The target is a YgiT-type zinc finger protein from Bacillales.

Target sequence: MLLAERQKKQRVETPCRCGSNASLQIGTVEHLVGKSQILIHNIPHYYCSFCGRKSYDINMKVTPFLKIAYKRGLKEFDWNQKDSLL

Starting minibinder, the first reference: PALRIILFIYIKNPKNAITIYKLLNMKGFKFIRWDNRNGETFLEFPDIEDEDTAQEAYEIALEVLGDDDDDFDILVEIEDE

A model of the two together, with the target as the first chain:
């Protein structure tokens, strides 16, 4: 039997605030922090192909790592290695 | 550096959406936008100051939703200014 109840808690798509849907993907996301652009590689996120918006599940807690990367002057980091920033 | 966080709370049960809306307003989350599509409700909270504030809203929503609705999720968008 598939673990349907656990899979029902996983969201592969989410509505986008533009009215379309965003799909779960893993890839590079660019953020502007102050005047610095910071790339996060291999990060799970929802992407809306209609409007280009990107969003994260709140449990990922991305903002603290962006602030750490900014403080350290990094222009990029790999999400899978984010704990090395701590 | 200033980061702009937009918080979305995905809620299927309208009673829960109303309850969460009221609780968040009591806690000072004042920029709430209601969006309803395909029988689902999204509460939008723009201009959240930081992830700790978004986490507070998430914990409030979790207390209302508990294990009663497997489809609840909270999403954030991070934008510069």
């Amino acid at each position: 039997m598939l673990l349907a109840e656990r899979q029902k808690k996983q969201r592969v798509e989410t509505p986008c605030r533009c009215g379309s849907n965003a799909s779960l993907q893993i890839g590079t996301v660019e953020h502007l922090v102050g005047k610095s652009q910071i790339l996060i590689h291999n990060i799970p996120h929802y992407y809306c192909s209609f409007c280009g918006r990107k969003s994260y599940d709140i449990n990922m807690k991305v903002t603290p790592f962006l602030k750490i990367a900014y403080k350290r002057g990094l222009k990029e980091f790999d999400w899978n290695q984010k704990d090395s920033l701590l | 550096p200033a980061l702009r966080i937009i918080l979305f709370i995905y809620i299927k049960n309208p009673k829960n959406a109303i309850t969460i809306y009221k609780l968040l307003n009591m806690k000072g989350f004042k920029f709430i936008r209601w969006d309803n599509r395909n029988g689902e409700t999204f509460l939008e909270f723009p201009d959240i100051e930081d992830e700790d504030t978004a986490q507070e809203a998430y914990e409030i929503a979790l207390e209302v939703l508990g294990d009663d609705d497997d489809d609840f999720d909270i999403l954030v968008e991070i934008e510069d200014e």

Every structure and every change in binding described here is a computational prediction, untested by measurement.

How would you describe the impact of the binder mutations R37L/D70Y/E77Y on binding? Negligible, most likely. In the binder's fourth strand, E77 forms a salt bridge with target R17. Y77 replaces it with a hydrogen bond to that residue's backbone and also lies against target R53 and K54, which may be an even trade. Binder positions 37 and 70 contribute little before or after. The starting design remains the reference.

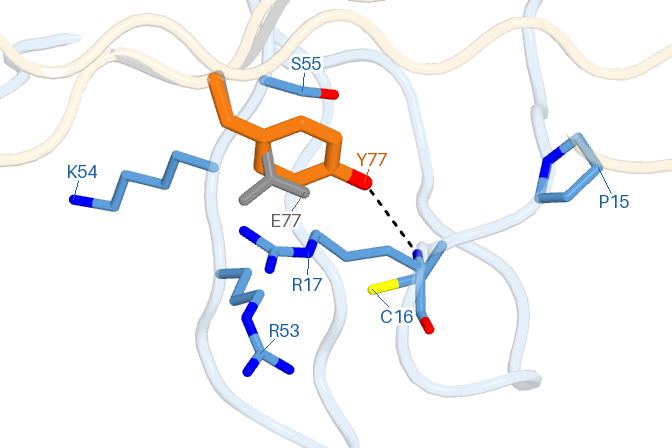
E77Y near target R17, R53, K54 and S55, with the old side chain in gray, the new one in orange and target residues in blue. In every panel, a dashed line is a polar contact in that particular model; the description keeps to bonds found in a majority of the models.

Were the binder to carry I74V, how would it fare against the target? Likely better than the reference. Both isoleucine and valine at this fourth-strand position rest against target I58 and pair with it backbone to backbone, so the contacts do not explain the gain. Valine keeps the branched shape that suits a strand, and being one carbon smaller it may fit more easily. I74V is carried forward in the new reference.

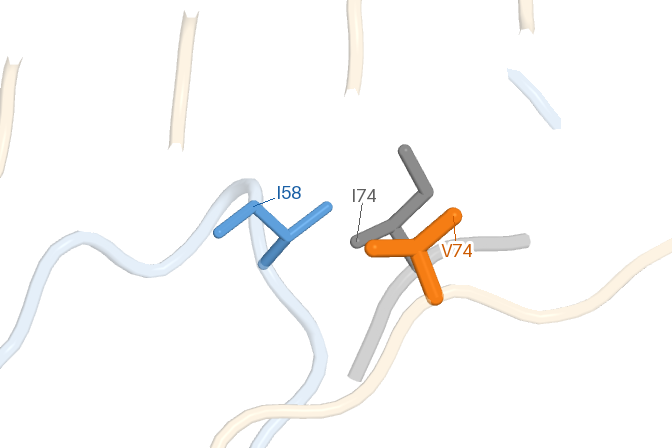
I74V beside target I58.

For binding to the target, is the K12I/D73K variant an upgrade or a downgrade? A large downgrade, by prediction. Binder D73, in the fourth strand, forms salt bridges with target K8 and R11. K73 finds a partner in target D57 instead, but the binder shifts and loses contacts elsewhere, including the bridge from its E44 to target R17. Reversing the charge beside two basic residues is the likelier cause, although K12I, in a loop away from the target, could affect the fold. The variant is dropped.

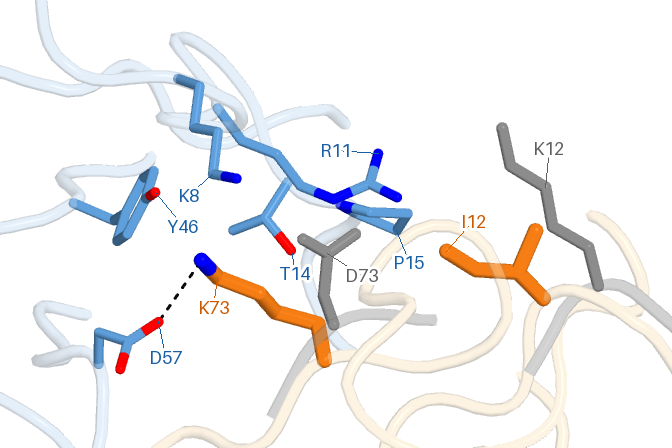
K12I/D73K, with target K8, R11, Y46 and D57.

Does R37K/D69N/E81V leave the binder's affinity intact? Yes, predicted affinity holds. Binder R37, in the second strand, gives up a hydrogen bond to the backbone of target R17, and loop residue 69 loses its backbone hydrogen bond to target K8. Terminal E81 only grazes the target, and V81 stays clear of it. These contacts appear dispensable, and the reference stands.

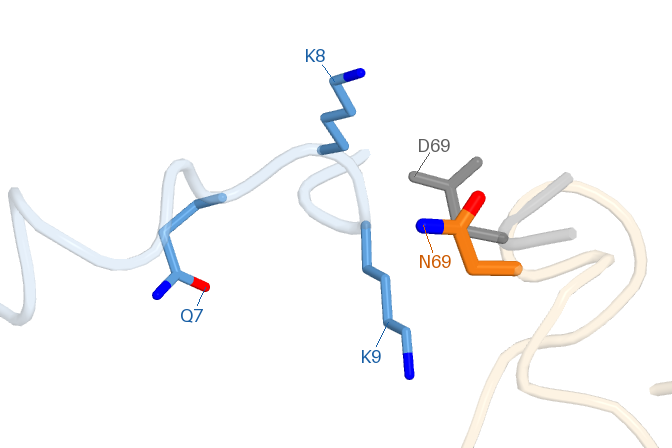
D69N near target Q7, K8 and K9.

What impact does D69F have on binding? Probably next to none. The aspartate in this binder loop touches target K8 and hydrogen-bonds to it through the backbone, whereas phenylalanine lies along target R6, Q7 and K8. Wider contact with such a polar stretch may only make up for the lost bond. The mutation is not kept.

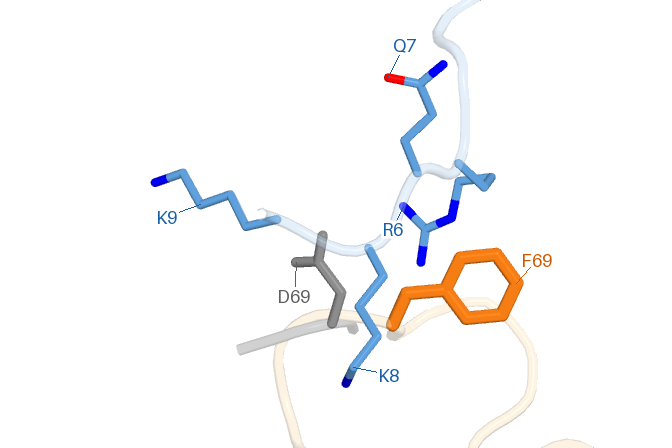
D69F alongside target R6, Q7, K8 and K9.

With F8W/D73Y, how would the binder compare with the reference? Likely far worse. In the reference, binder F8 in the first strand leans on target R17, while binder D73 bridges to target K8 and R11. The variant cannot be placed reliably on the target, so its own contacts are unknown. Tyrosine removes a well-matched negative charge and tryptophan may crowd its surroundings, but neither effect is isolated. Both mutations are discarded.

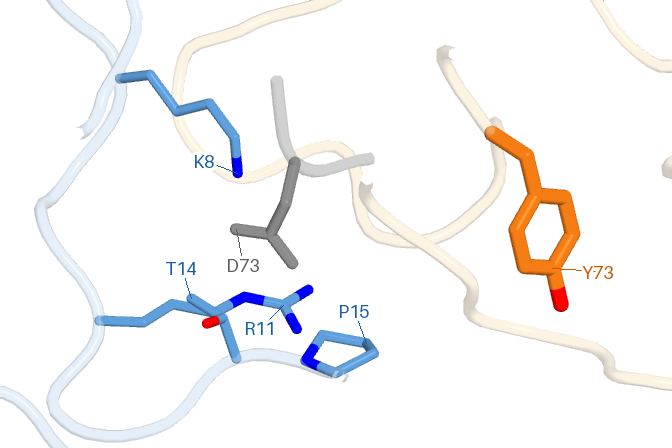
D73Y laid onto the earlier design's pose, with target K8, R11, T14 and P15.

Is P1L/I78V an upgrade or a downgrade for binding? Neither; it is predicted to be a sideways move. At the binder's N-terminus, leucine keeps proline's contacts with target V33 and Y70. At the end of the fourth strand, V78 still meets target H31 and Y56 but no longer reaches V62 and L66 as isoleucine does. A new backbone pairing between binder E81 and target L32 may offset that loss. The reference is unchanged.

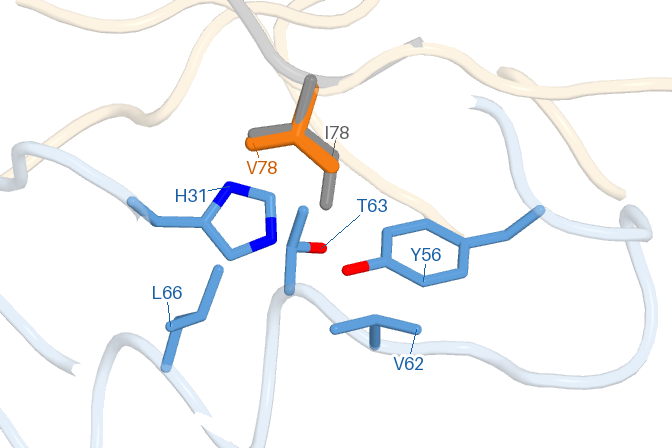
I78V among target H31, Y56, V62, T63 and L66.

Does F42M/V76Y leave affinity where it was? No, predicted affinity increases. Binder V76, in the fourth strand, pairs with the backbone of target Y56 and touches I58. Tyrosine keeps the pairing, spreads across target Y56, D57, I58 and M60, and hydrogen-bonds to the backbone of M60 and V62. A ring tipped with a hydroxyl suits a site that offers both hydrophobic surface and free backbone groups.

In the binder's third strand, M42 reaches target R17, where F42 has no lasting contact. Y76 looks like the main contributor, but the two are not tested apart. Both enter the new reference.

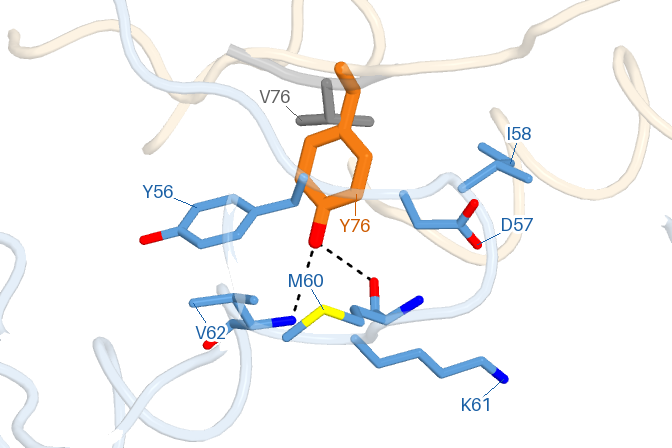
V76Y with target Y56, D57, I58, M60 and V62.

How would you describe the effect of L3K/E59D on binding? Negative, most likely. Binder L3, in the N-terminal loop, nestles against target V33 and against T63, L66 and K67 of a target helix. Lysine only brushes this area, plausibly because its charge suits neither the hydrophobic patch nor nearby K67. Position 59, in the binder's second helix, stays off the target, though aspartate could weaken that helix. Neither mutation is retained.

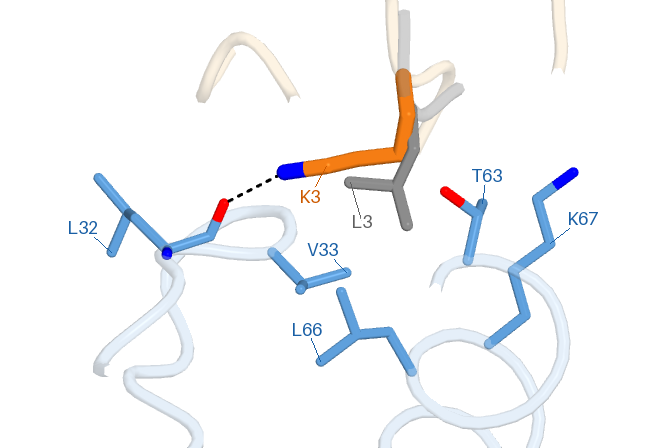
L3K near target V33, T63, L66 and K67.

Were the binder to carry L75R, how would it fare? Likely on par with the reference. L75, in the fourth strand, sits against target T14 and Y46. Arginine preserves those contacts, reaches target Y56, and hydrogen-bonds to target T14, S55 and the backbone of P15. Meanwhile binder E77 loses its salt bridge to target R17. That loss, or the cost of drawing a charge out of water, may cancel the new bonds. The reference keeps leucine.

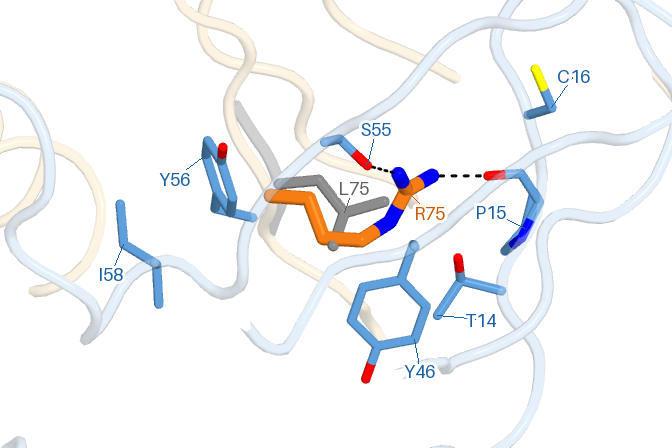
L75R with target T14, P15, Y46, S55 and Y56.

Does I5T/E59K count as an upgrade or a downgrade for binding? A predicted downgrade. Binder I5, in the first strand, touches target T63, and the smaller, more polar threonine loses that contact. Binder residue 59 again stays clear of the target. The lost hydrophobic contact is a reasonable explanation, but both variants that replace E59 do worse, so an indirect role for it remains possible. The variant is set aside.

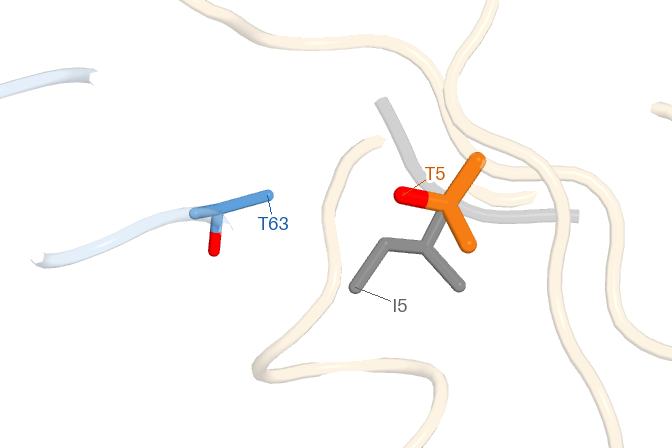
I5T near target T63.

Does Y58K/L75M/E81Q leave the binder's affinity unchanged? No, it is predicted to rise. Where binder L75 touches target T14 and Y46, methionine extends to R11, Y56 and D57 as well. Its flexible, uncharged chain may follow this surface without the cost that arginine would pay. In the binder's second helix, K58 retains only a glancing contact with target I58, on which the tyrosine rested, and terminal Q81 is as peripheral as E81. M75 is the most visible gain, though the credit cannot be divided. All three are carried into the new reference.

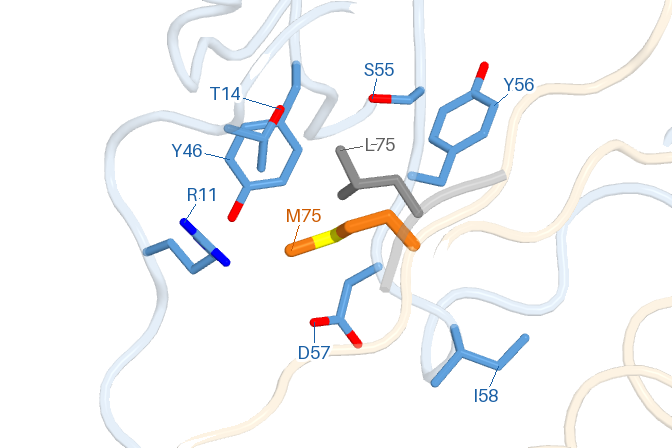
L75M with target R11, T14, Y46, Y56 and D57.

What is the impact of P1L/L3F on binding? Negligible, most likely. Binder F3 covers the same target residues as leucine, namely V33, T63, L66 and K67. Binder L1 stays against target V33 and Y70, trading G34 for K67. This patch seems to accept different hydrophobic shapes without rewarding extra bulk. The reference stays as it is.

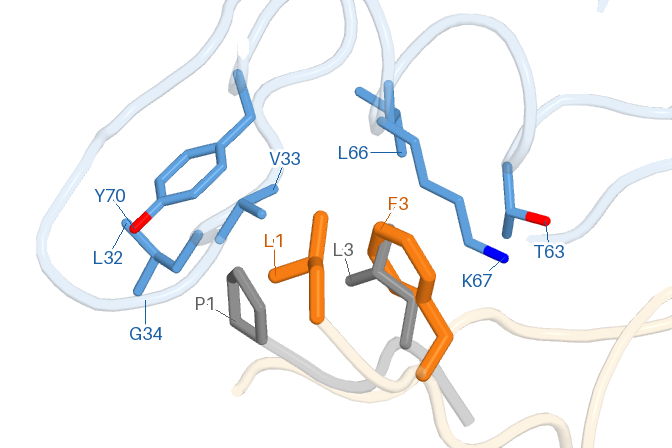
P1L/L3F with target V33, T63, L66, K67 and Y70.

How would a binder carrying Y10F/R33D/E44T fare against the target? Probably about as well as the reference. In the binder's first strand, F10 still rests on target P15 but lacks the hydroxyl that bonded to its backbone. In the neighboring strands, R33D gives up a contact with target R17 and E44T a salt bridge to it, while binder M42 moves against that arginine. These polar contacts may be worth little, or removing a positive charge near target R17 may offset their loss. The mutations are not adopted.

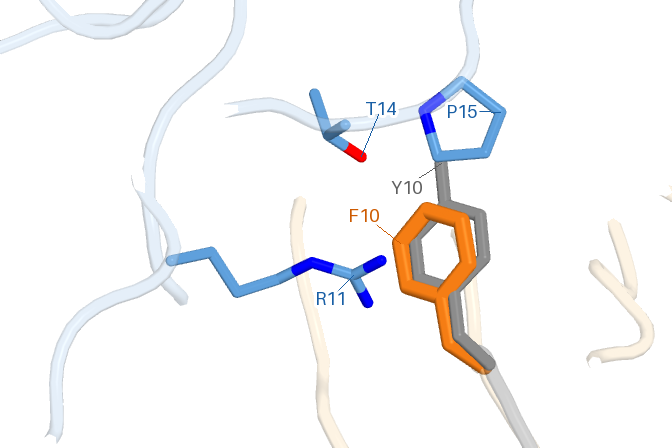
Y10F near target R11, T14 and P15.

For binding, is K30R an upgrade or a downgrade? Neither, according to the prediction. This binder loop position makes no lasting contact with the target as lysine or as arginine, and the charge is conserved, so the interface has little reason to respond. The reference keeps K30.

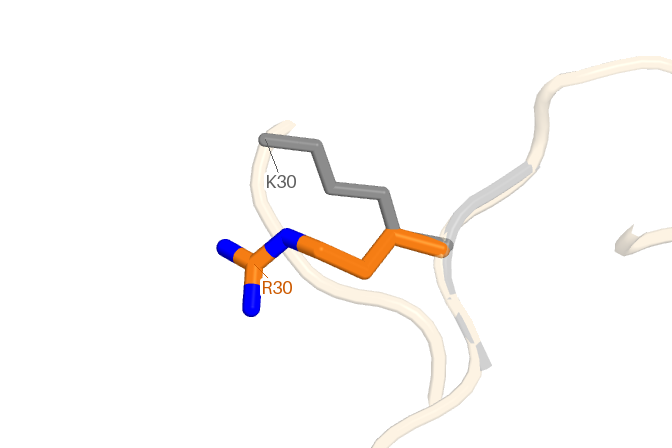
K30R, with no target residue close enough to be drawn.

Does Y10I/E51I/D73W leave affinity intact? No, predicted affinity drops sharply, and no dependable bound arrangement emerges. In the reference, binder E51 in the second helix hydrogen-bonds to target T63 and to the backbone of V62 and T63, which an isoleucine side chain cannot do. D73W removes the charge that pairs with target K8 and R11, and Y10I removes the ring lying on target P15. Any of these could contribute, although every variant that replaces D73 does far worse. The variant is rejected.

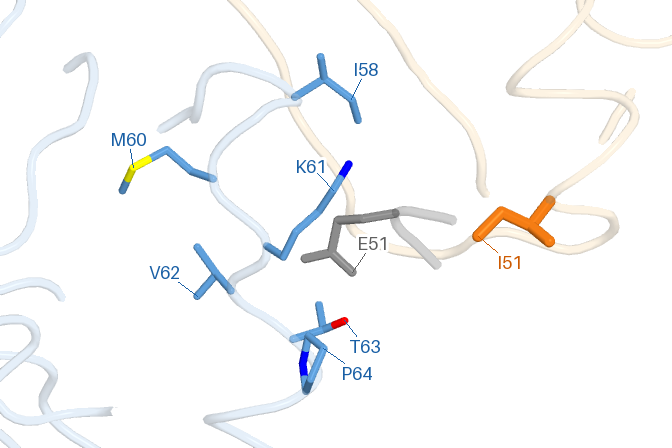
E51I laid onto the earlier design's pose, with target K61, V62, T63 and P64.

The best design overall is the last reference, which carries F42M/Y58K/I74V/L75M/V76Y/E81Q and is predicted to bind far better than the starting minibinder.

Final sequence: PALRIILFIYIKNPKNAITIYKLLNMKGFKFIRWDNRNGETMLEFPDIEDEDTAQEAKEIALEVLGDDDDDFDVMYEIEDQ

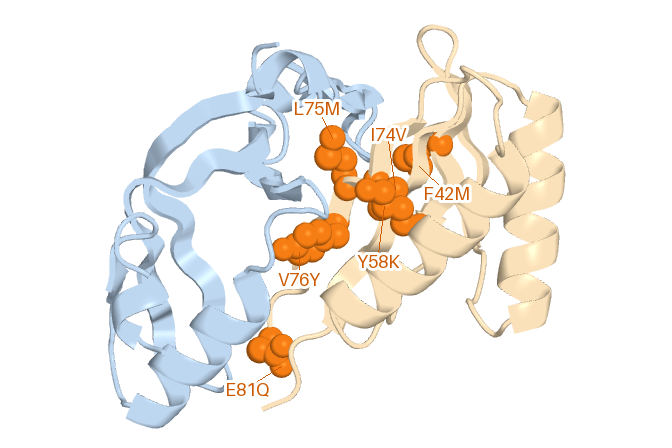
The whole final complex, with the target in pale blue, the binder in pale orange and the side chains that differ from the start as orange spheres.

The predictions favor a binder whose fourth strand pairs with the target backbone at Y56 and I58, with side chains fitted to the surface alongside. That means a compact valine at binder position 74, the only gain traced to a single mutation, and probably a flexible methionine at 75 and a tyrosine at 76 that can reach the backbone of target M60 and V62. Binder position 78 accepts either isoleucine or valine against target H31 and Y56.

On one side of this strand, the predictions favor keeping aspartate at binder position 73, facing target K8 and R11. On the other, they favor hydrophobic residues at binder positions 3 and 5, near target T63, and retaining the hydrogen bonds of binder E51. These preferences are inferred from variants with several mutations.

The changes to avoid are a positive or aromatic residue at binder position 73, a charge at 3, a small polar residue at 5 and, possibly, replacing E59. Extra contacts alone are no guarantee, since those made by binder F69, R75 and Y77 bring no predicted gain.